The target, the chromo domain of human chromodomain-helicase-DNA-binding protein 1: ETIERFMDCRIGRKGATGATTTIYAVEADGDPNAGFEKNKEPGEIQYLIKWKGWSHIHNTWETEETLKQQNVRGMKKLDNYKKKDQETKRWLK

The starting design, an 85-residue minibinder: GPSLYELAASIEDRQFRIAALARIDYIEKMRERGSPLADRFERELKPAVERFVEARAAGDKASLLSAVFEIDAVYERFKALDENQ

Here is the predicted structure of the unmutated complex.
């Protein structure tokens, strides 16, 4: 699989990633991140991925670790996304 | 009534909102390039987003899922047309 774009970043419930996090899966089966409060349980950094060749209905939340373990293509875009995201958050503080 | 942008921006679910806004951004880039498809794409996408917003407000899950698939189908059809020009 190839990453087209990093769409968003969140602190989410550990394991609330992958195929259960598509728009369809969430509406059909419930959001695995529902009710997550990072002050009540440990979370993890998750990225919303637009996949090359797959429409937005197939976007998934993924961790950097999982993306690396699965050898997805397009990981260089993550470095750019992190830099842009850190600059935005630091500026808006 | 509200514009397509206003409808999309009103979506409370962040994942749905981000995807809707990304789709609108694609239309705007088509318009900036002078694509003759941009206006038609917007006209066809807007009713699908309206149905999504209405279904969410009504708590009508079946209509919501139908709107999700319709938004996807319209977007992918016009994206394919644009890519083949």
């Amino acid at each position: 699989e190839t990453i087209e774009r990093f769409m968003d970043c969140r602190i989410g419930r550990k394991g609330a990633t992958g195929a259960t996090t598509t728009i369809y899966a969430v509406e059909a089966d419930g959001d695995p991140n529902a009710g997550f409060e990072k002050n009540k349980e440990p979370g993890e950094i998750q990225y919303l991925i637009k996949w090359k060749g797959w429409s937005h209905i197939h976007n998934t939340w993924e961790t950097e670790e999982t993306l690396k373990q699965q050898n997805v293509r397009g990981m260089k875009k993550l470095d750019n996304y992190k830099k842009k995201d850190q600059e935005t958050k630091r500026w808006l503080k | 009534g509200p514009s397509l942008y206003e409808l999309a921006a009103s979506i409370e679910d962040r994942q749905f909102r981000i995807a809707a806004l990304a789709r609108i951004d694609y239309i705007e880039k088509m318009r900036e390039r002078g694509s003759p498809l941009a206006d038609r794409f917007e006209r066809e996408l807007k009713p699908a987003v309206e149905r999504f917003v209405e279904a969410r407000a009504a708590g009508d899950k079946a209509s919501l899922l139908s709107a999700v698939f319709e938004i996807d189908a319209v977007y992918e059809r016009f994206k394919a047309l644009d890519e083949n020009q």

The site combines the target's helical residues T21, I23, Y24, E27, H56 and I57 with its strand residues M7, D8, L48 and W61 and its loop residue S55. The binder meets it mainly through helices 2 and 4. Every structure and binding outcome here is a computational prediction, and none comes from an assay. Each trial mutates the template, meaning the best binder so far, and residues belong to the binder unless marked as the target's.

What does F16->Y do to affinity, given that F16 in helix 2 rests against target I23 and E27? It raises predicted affinity slightly, and the variant becomes the template. Tyrosine keeps both contacts and adds a hydrogen bond to target E27, so the small gain probably comes from its hydroxyl.

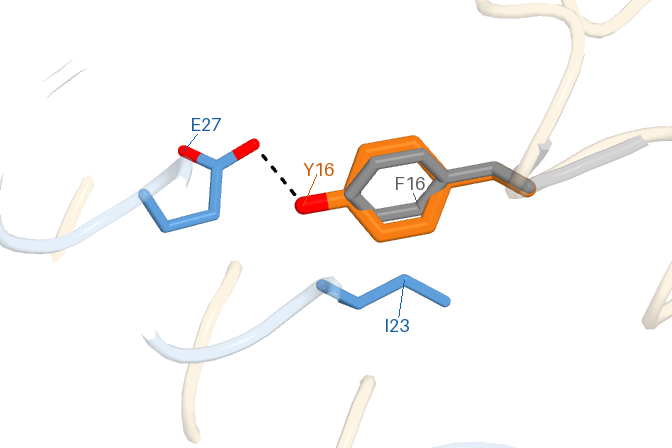
F16->Y is shown with the old side chain in gray, the new one in orange, and target I23 and E27 in blue. Throughout, dashed lines are the polar contacts of just the one model drawn; the text goes by what most predictions agree on, which may be fewer bonds.

In helix 2, R14 forms a salt bridge with target D8, Y16 contacts target I23 and E27, and A22 grazes target R5, M7 and H56. In helix 4, K61 hydrogen-bonds to the backbone of target E27. What would you expect from R14->E + Y16->E + A22->I + K61->S? Expect much weaker binding, so the template stays. The binder can no longer be placed reliably. Both new glutamates replace partners of acidic residues, which makes repulsion plausible, though no mutation is isolated.

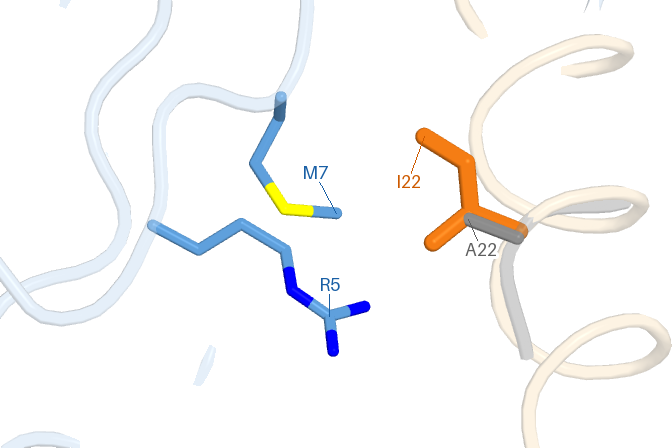
A22->I appears near target R5 and M7, with the old binder laid onto the new pose.

Loop residues I11 and E12 make no lasting contact, while in helix 4, L65 touches target Y24 and E27, and F69 touches target Y24. Does I11->F + E12->D + L65->A + F69->K compromise binding? Yes, severely in the prediction, and the set is dropped. K69 still reaches target Y24, but A65 loses its partners, as do K61, L64 and V68, and D13 sits near the like-charged target E27. Removing hydrophobic bulk may loosen helix 4 from the site.

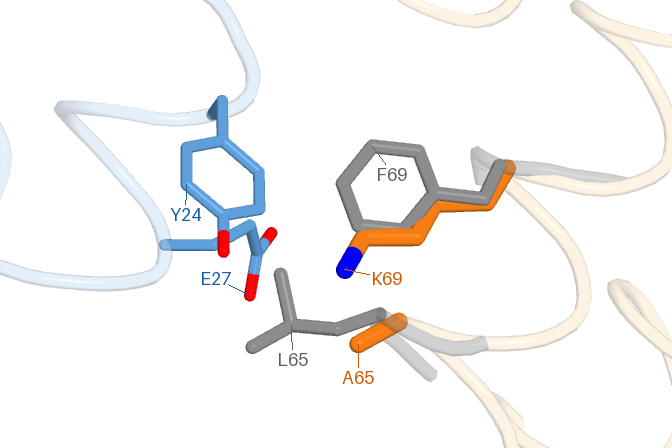
F69->K and L65->A are shown with target Y24 and E27.

Can D13->M + Y16->F + L21->F + R23->M out-bind the template? Loop residue D13 and helix 2's L21 have no steady partner, Y16 touches target I23 and hydrogen-bonds to target E27, and R23 in helix 2 lies against target H56. Yes, it is predicted to, and it becomes the template. M13 settles on target I23, V26 and E27, F16 keeps only target I23, F21 stays uninvolved, and M23 retains target H56. Elsewhere, F52 meets target E27 and K61 shifts to target A28. Swapping an acid for a hydrophobic side chain near target E27 is an attractive explanation, but the four mutations share the result.

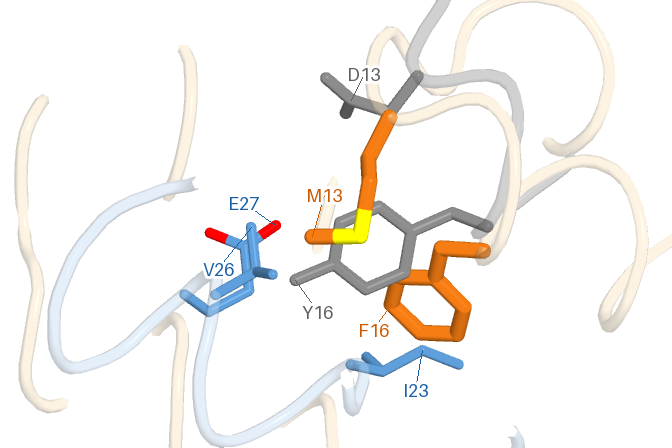
Y16->F and D13->M are shown with target I23, V26 and E27.

M13 now covers target I23, V26 and E27, and F16 touches target I23. In helix 3, V53 has no stable contact and R56 pairs with target E27. Is binding enhanced by M13->S + F16->I + V53->I + R56->K? No, predicted binding is diminished, and the template stands. S13 hydrogen-bonds to target E27, I16 touches target I23 and E27, and K56 keeps the salt bridge. The cost may lie in lost packing, both at position 13 and from F52 and K61.

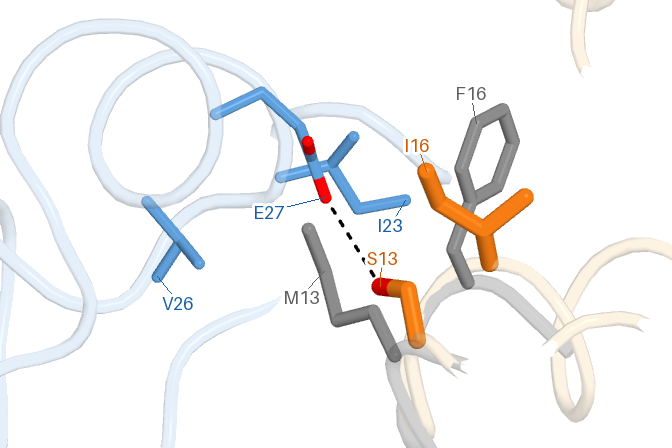
M13->S and F16->I appear beside target I23, V26 and E27.

Q15 in helix 2 hydrogen-bonds to the target's T21 backbone and W61 while touching its I23 and L48, and Y75 in helix 4 leans on target H56. What does Q15->Y + Y75->Q do to affinity? It lowers predicted affinity sharply, and neither mutation is kept. The binder docks differently, with Y15 against target M7 and H56 and Q75 unengaged. A bulky ring probably cannot reproduce glutamine's hydrogen bonds, though losing Y75 may also matter.

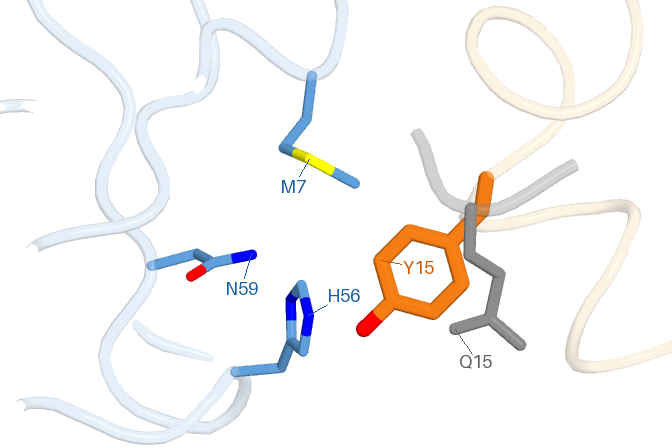
Q15->Y is shown with target M7, H56 and N59, the old binder overlaid on the new pose.

R14 pairs with target D8 and hydrogen-bonds to the backbone of target C9. What would you expect from R14->L alone? Expect far weaker binding, leaving the template unchanged. No dependable bound arrangement emerges. Leucine has neither a charge nor a side-chain donor, which suggests that arginine's polar contacts anchor the binder to this strand.

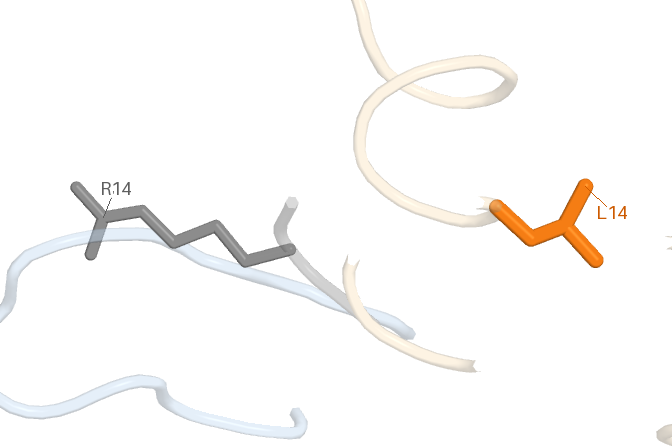
R14->L is shown with the old binder laid onto the new pose and no target residue close enough to draw.

In helix 3, F52 lies against target E27 and R56 forms a salt bridge with it. Does F52->Y + R56->K compromise binding? No, it is a large predicted improvement and becomes the template. Y52 adds a hydrogen bond to target E27, K56 preserves the salt bridge, and R14 and Q15 gain packing against target W61. The hydroxyl plausibly helps seat the interface, but its effect is not separated from that of lysine, which also appeared in an earlier losing set.

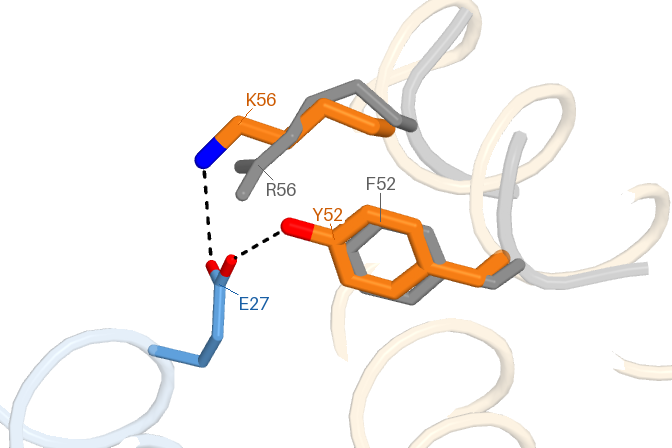
F52->Y and R56->K are shown with target E27.

R14 engages target D8, C9 and W61, F16 touches target I23, Y52 bonds to target E27, and K61 holds target A28. Can R14->M + F16->R + Y52->R + K61->N out-bind the template? No, it is predicted to fall far short and is discarded. In a changed pose, M14 meets target I23 and L48, R52 pairs with target D8, and R16 and N61 find no steady partners. Disturbing several anchors at once likely costs the binder its orientation.

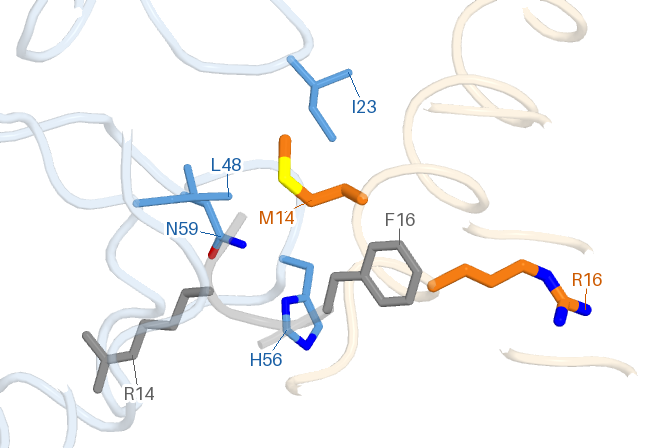
R14->M and F16->R appear with target I23, L48, H56 and N59, the old binder overlaid on the new pose.

Is binding enhanced by L64->H, where the helix 4 leucine touches target E27? No, predicted binding is essentially unaltered, so L64 stays. Histidine keeps the contact and adds a hydrogen bond, while Q15 loses its packing against target W61. The new bond may only offset that loss or the cost of shedding water.

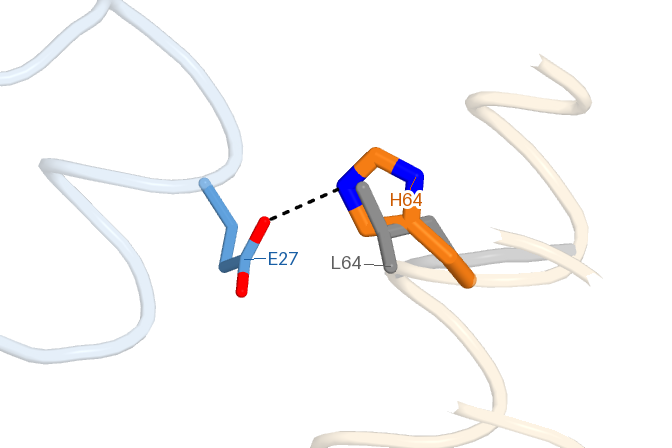
L64->H is shown beside target E27.

Neither E50 in helix 3 nor F78 in helix 4 consistently touches the target. What does E50->Q + F78->Y do to affinity? Nothing meaningful: predicted affinity holds steady, and the template is retained. Both replacements also stay out of the interface, which probably explains the tie.

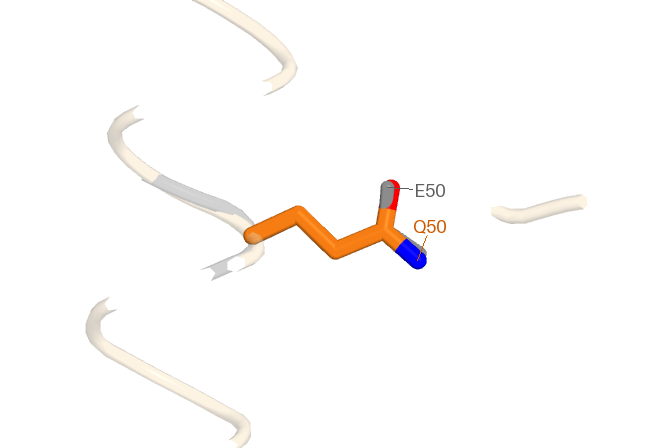
E50->Q is shown with no target residue near enough to draw.

R14 contacts target D8, C9 and W61, and Q15 contacts target T21, L48 and W61. What would you expect from R14->Y + Q15->I? Expect much weaker binding, so the pair is dropped. Y14 hydrogen-bonds to target D8 and touches target W61, while I15 meets target I23 and W61. The salt bridge at 14 and the hydrogen bonds at 15 are gone, and I18, Y52 and K56 lose contacts too. A neutral bond and packing seem poor substitutes for that polar network.

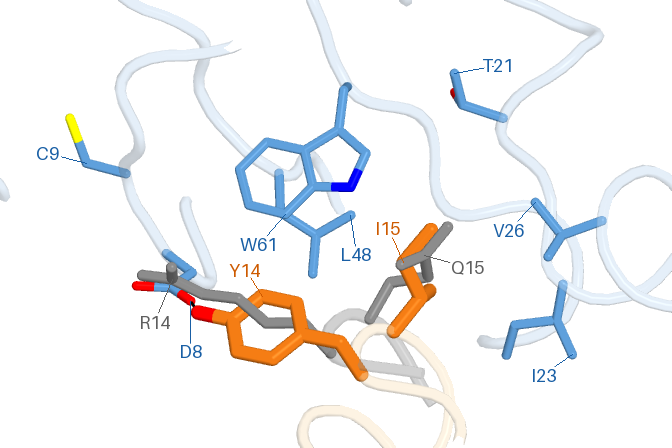
Q15->I and R14->Y appear among target D8, C9, T21, I23, V26, L48 and W61.

A19 in helix 2 sits against target H56. In helix 4, K61 holds target A28, F69 touches target Y24 and I57, and D72 bonds to target S55 and touches target I57. Does A19->H + K61->L + F69->V + D72->F compromise binding? Yes, predicted binding suffers greatly, and the template stays. With no trustworthy pose, contacts cannot settle why, though crowding at 19 and lost hydrogen bonds are candidates.

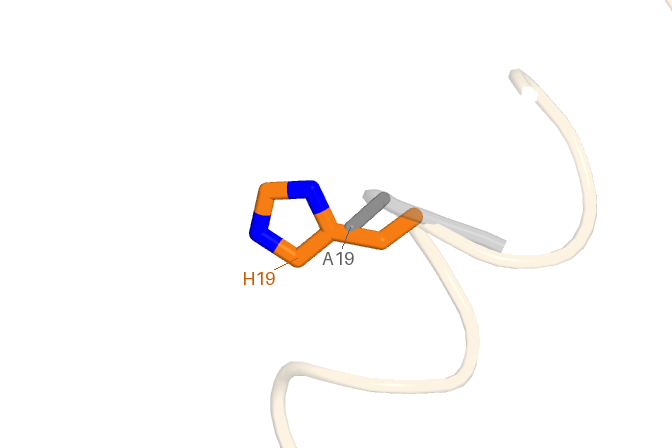
A19->H is shown with the old binder overlaid on the new pose and no target residue in drawing range.

Can F69->Y + E76->N out-bind the template, whose helix 4 places F69 on target Y24 and I57 and E76 on target S55? No, it ties in the prediction and is not adopted. Y69 keeps only target Y24, and N76 just brushes target S55. Q15 gains target I23 and N59 and Y75 gains target S55, while R14 loses its bond to target C9 and both R14 and Q15 lose packing against target W61. These shifts may roughly cancel.

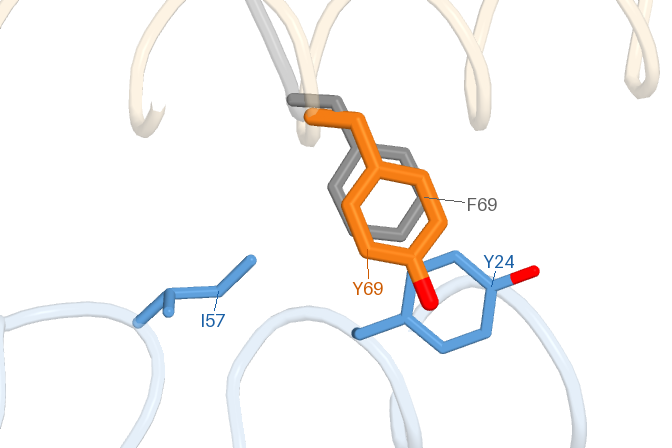
F69->Y is shown with target Y24 and I57.

Y52 in helix 3 both rests against target E27 and hydrogen-bonds to it. Is binding enhanced by Y52->K? No, predicted binding is greatly diminished, so Y52 remains. Lysine finds no steady partner, and the pose changes. Since arginine here also accompanied a changed pose, the position appears to need a ring more than an opposite charge.

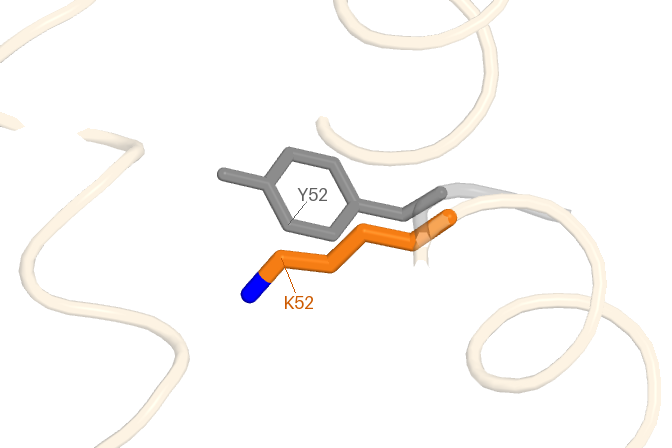
Y52->K is shown with the old binder laid onto the new pose and no target residue close enough to include.

Q15 contacts target T21, L48 and W61, and its helix 2 neighbor I18 touches target M7, D8 and L48. L64 meets target E27, and Y75 meets target H56. What does Q15->L + I18->R + L64->N + Y75->N do to affinity? It lowers predicted affinity, and the template holds. L15 touches target T22, I23 and L48, R18 forms a salt bridge with target D8, and N64 and K61 hydrogen-bond to target E27. N75 only skims target H56, and R14 leaves target W61. The added polar contacts apparently fail to repay the lost packing and glutamine's hydrogen bonds.

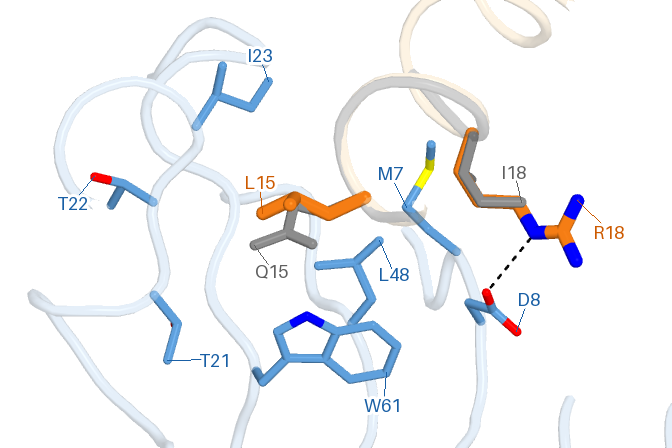
Q15->L and I18->R appear among target M7, D8, T21, T22, I23, L48 and W61.

The best design overall carries D13->M + L21->F + R23->M + F52->Y + R56->K and is predicted to bind far better than the start, with a confidently modelled interface: GPSLYELAASIEMRQFRIAAFAMIDYIEKMRERGSPLADRFERELKPAVERYVEAKAAGDKASLLSAVFEIDAVYERFKALDENQ

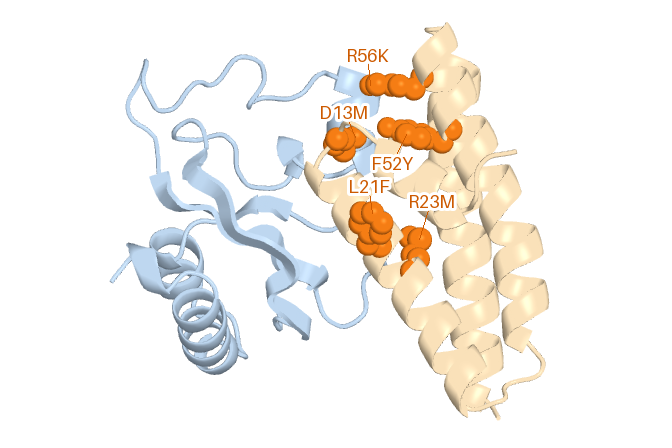
The final complex shows the target in pale blue and the binder in pale orange, with side chains that differ from the start as orange spheres.

The predictions favor two polar anchors. In helix 2, arginine at 14 pairs with target D8, and glutamine at 15 hydrogen-bonds to target T21 and W61. In helix 3, tyrosine at 52 and a positive side chain at 56 converge on target E27. Single mutations support positions 14 and 52, whereas the case for 15 and 56 rests on combined changes.

Around these anchors, the predictions favor hydrophobic cover: methionine at 13 and an aromatic ring at 16 over target I23, I18 against target M7 and L48, and L65, V68 and a ring at 69 along the patch around target Y24 and I57. Histidine at 64 and mild changes away from the interface appear neutral. The predictions argue against removing the charge at 14, replacing Q15 with an aromatic or aliphatic residue, trading the ring at 52 for a charge, stripping hydrophobic bulk from helix 4, or placing acids near target D8 and E27.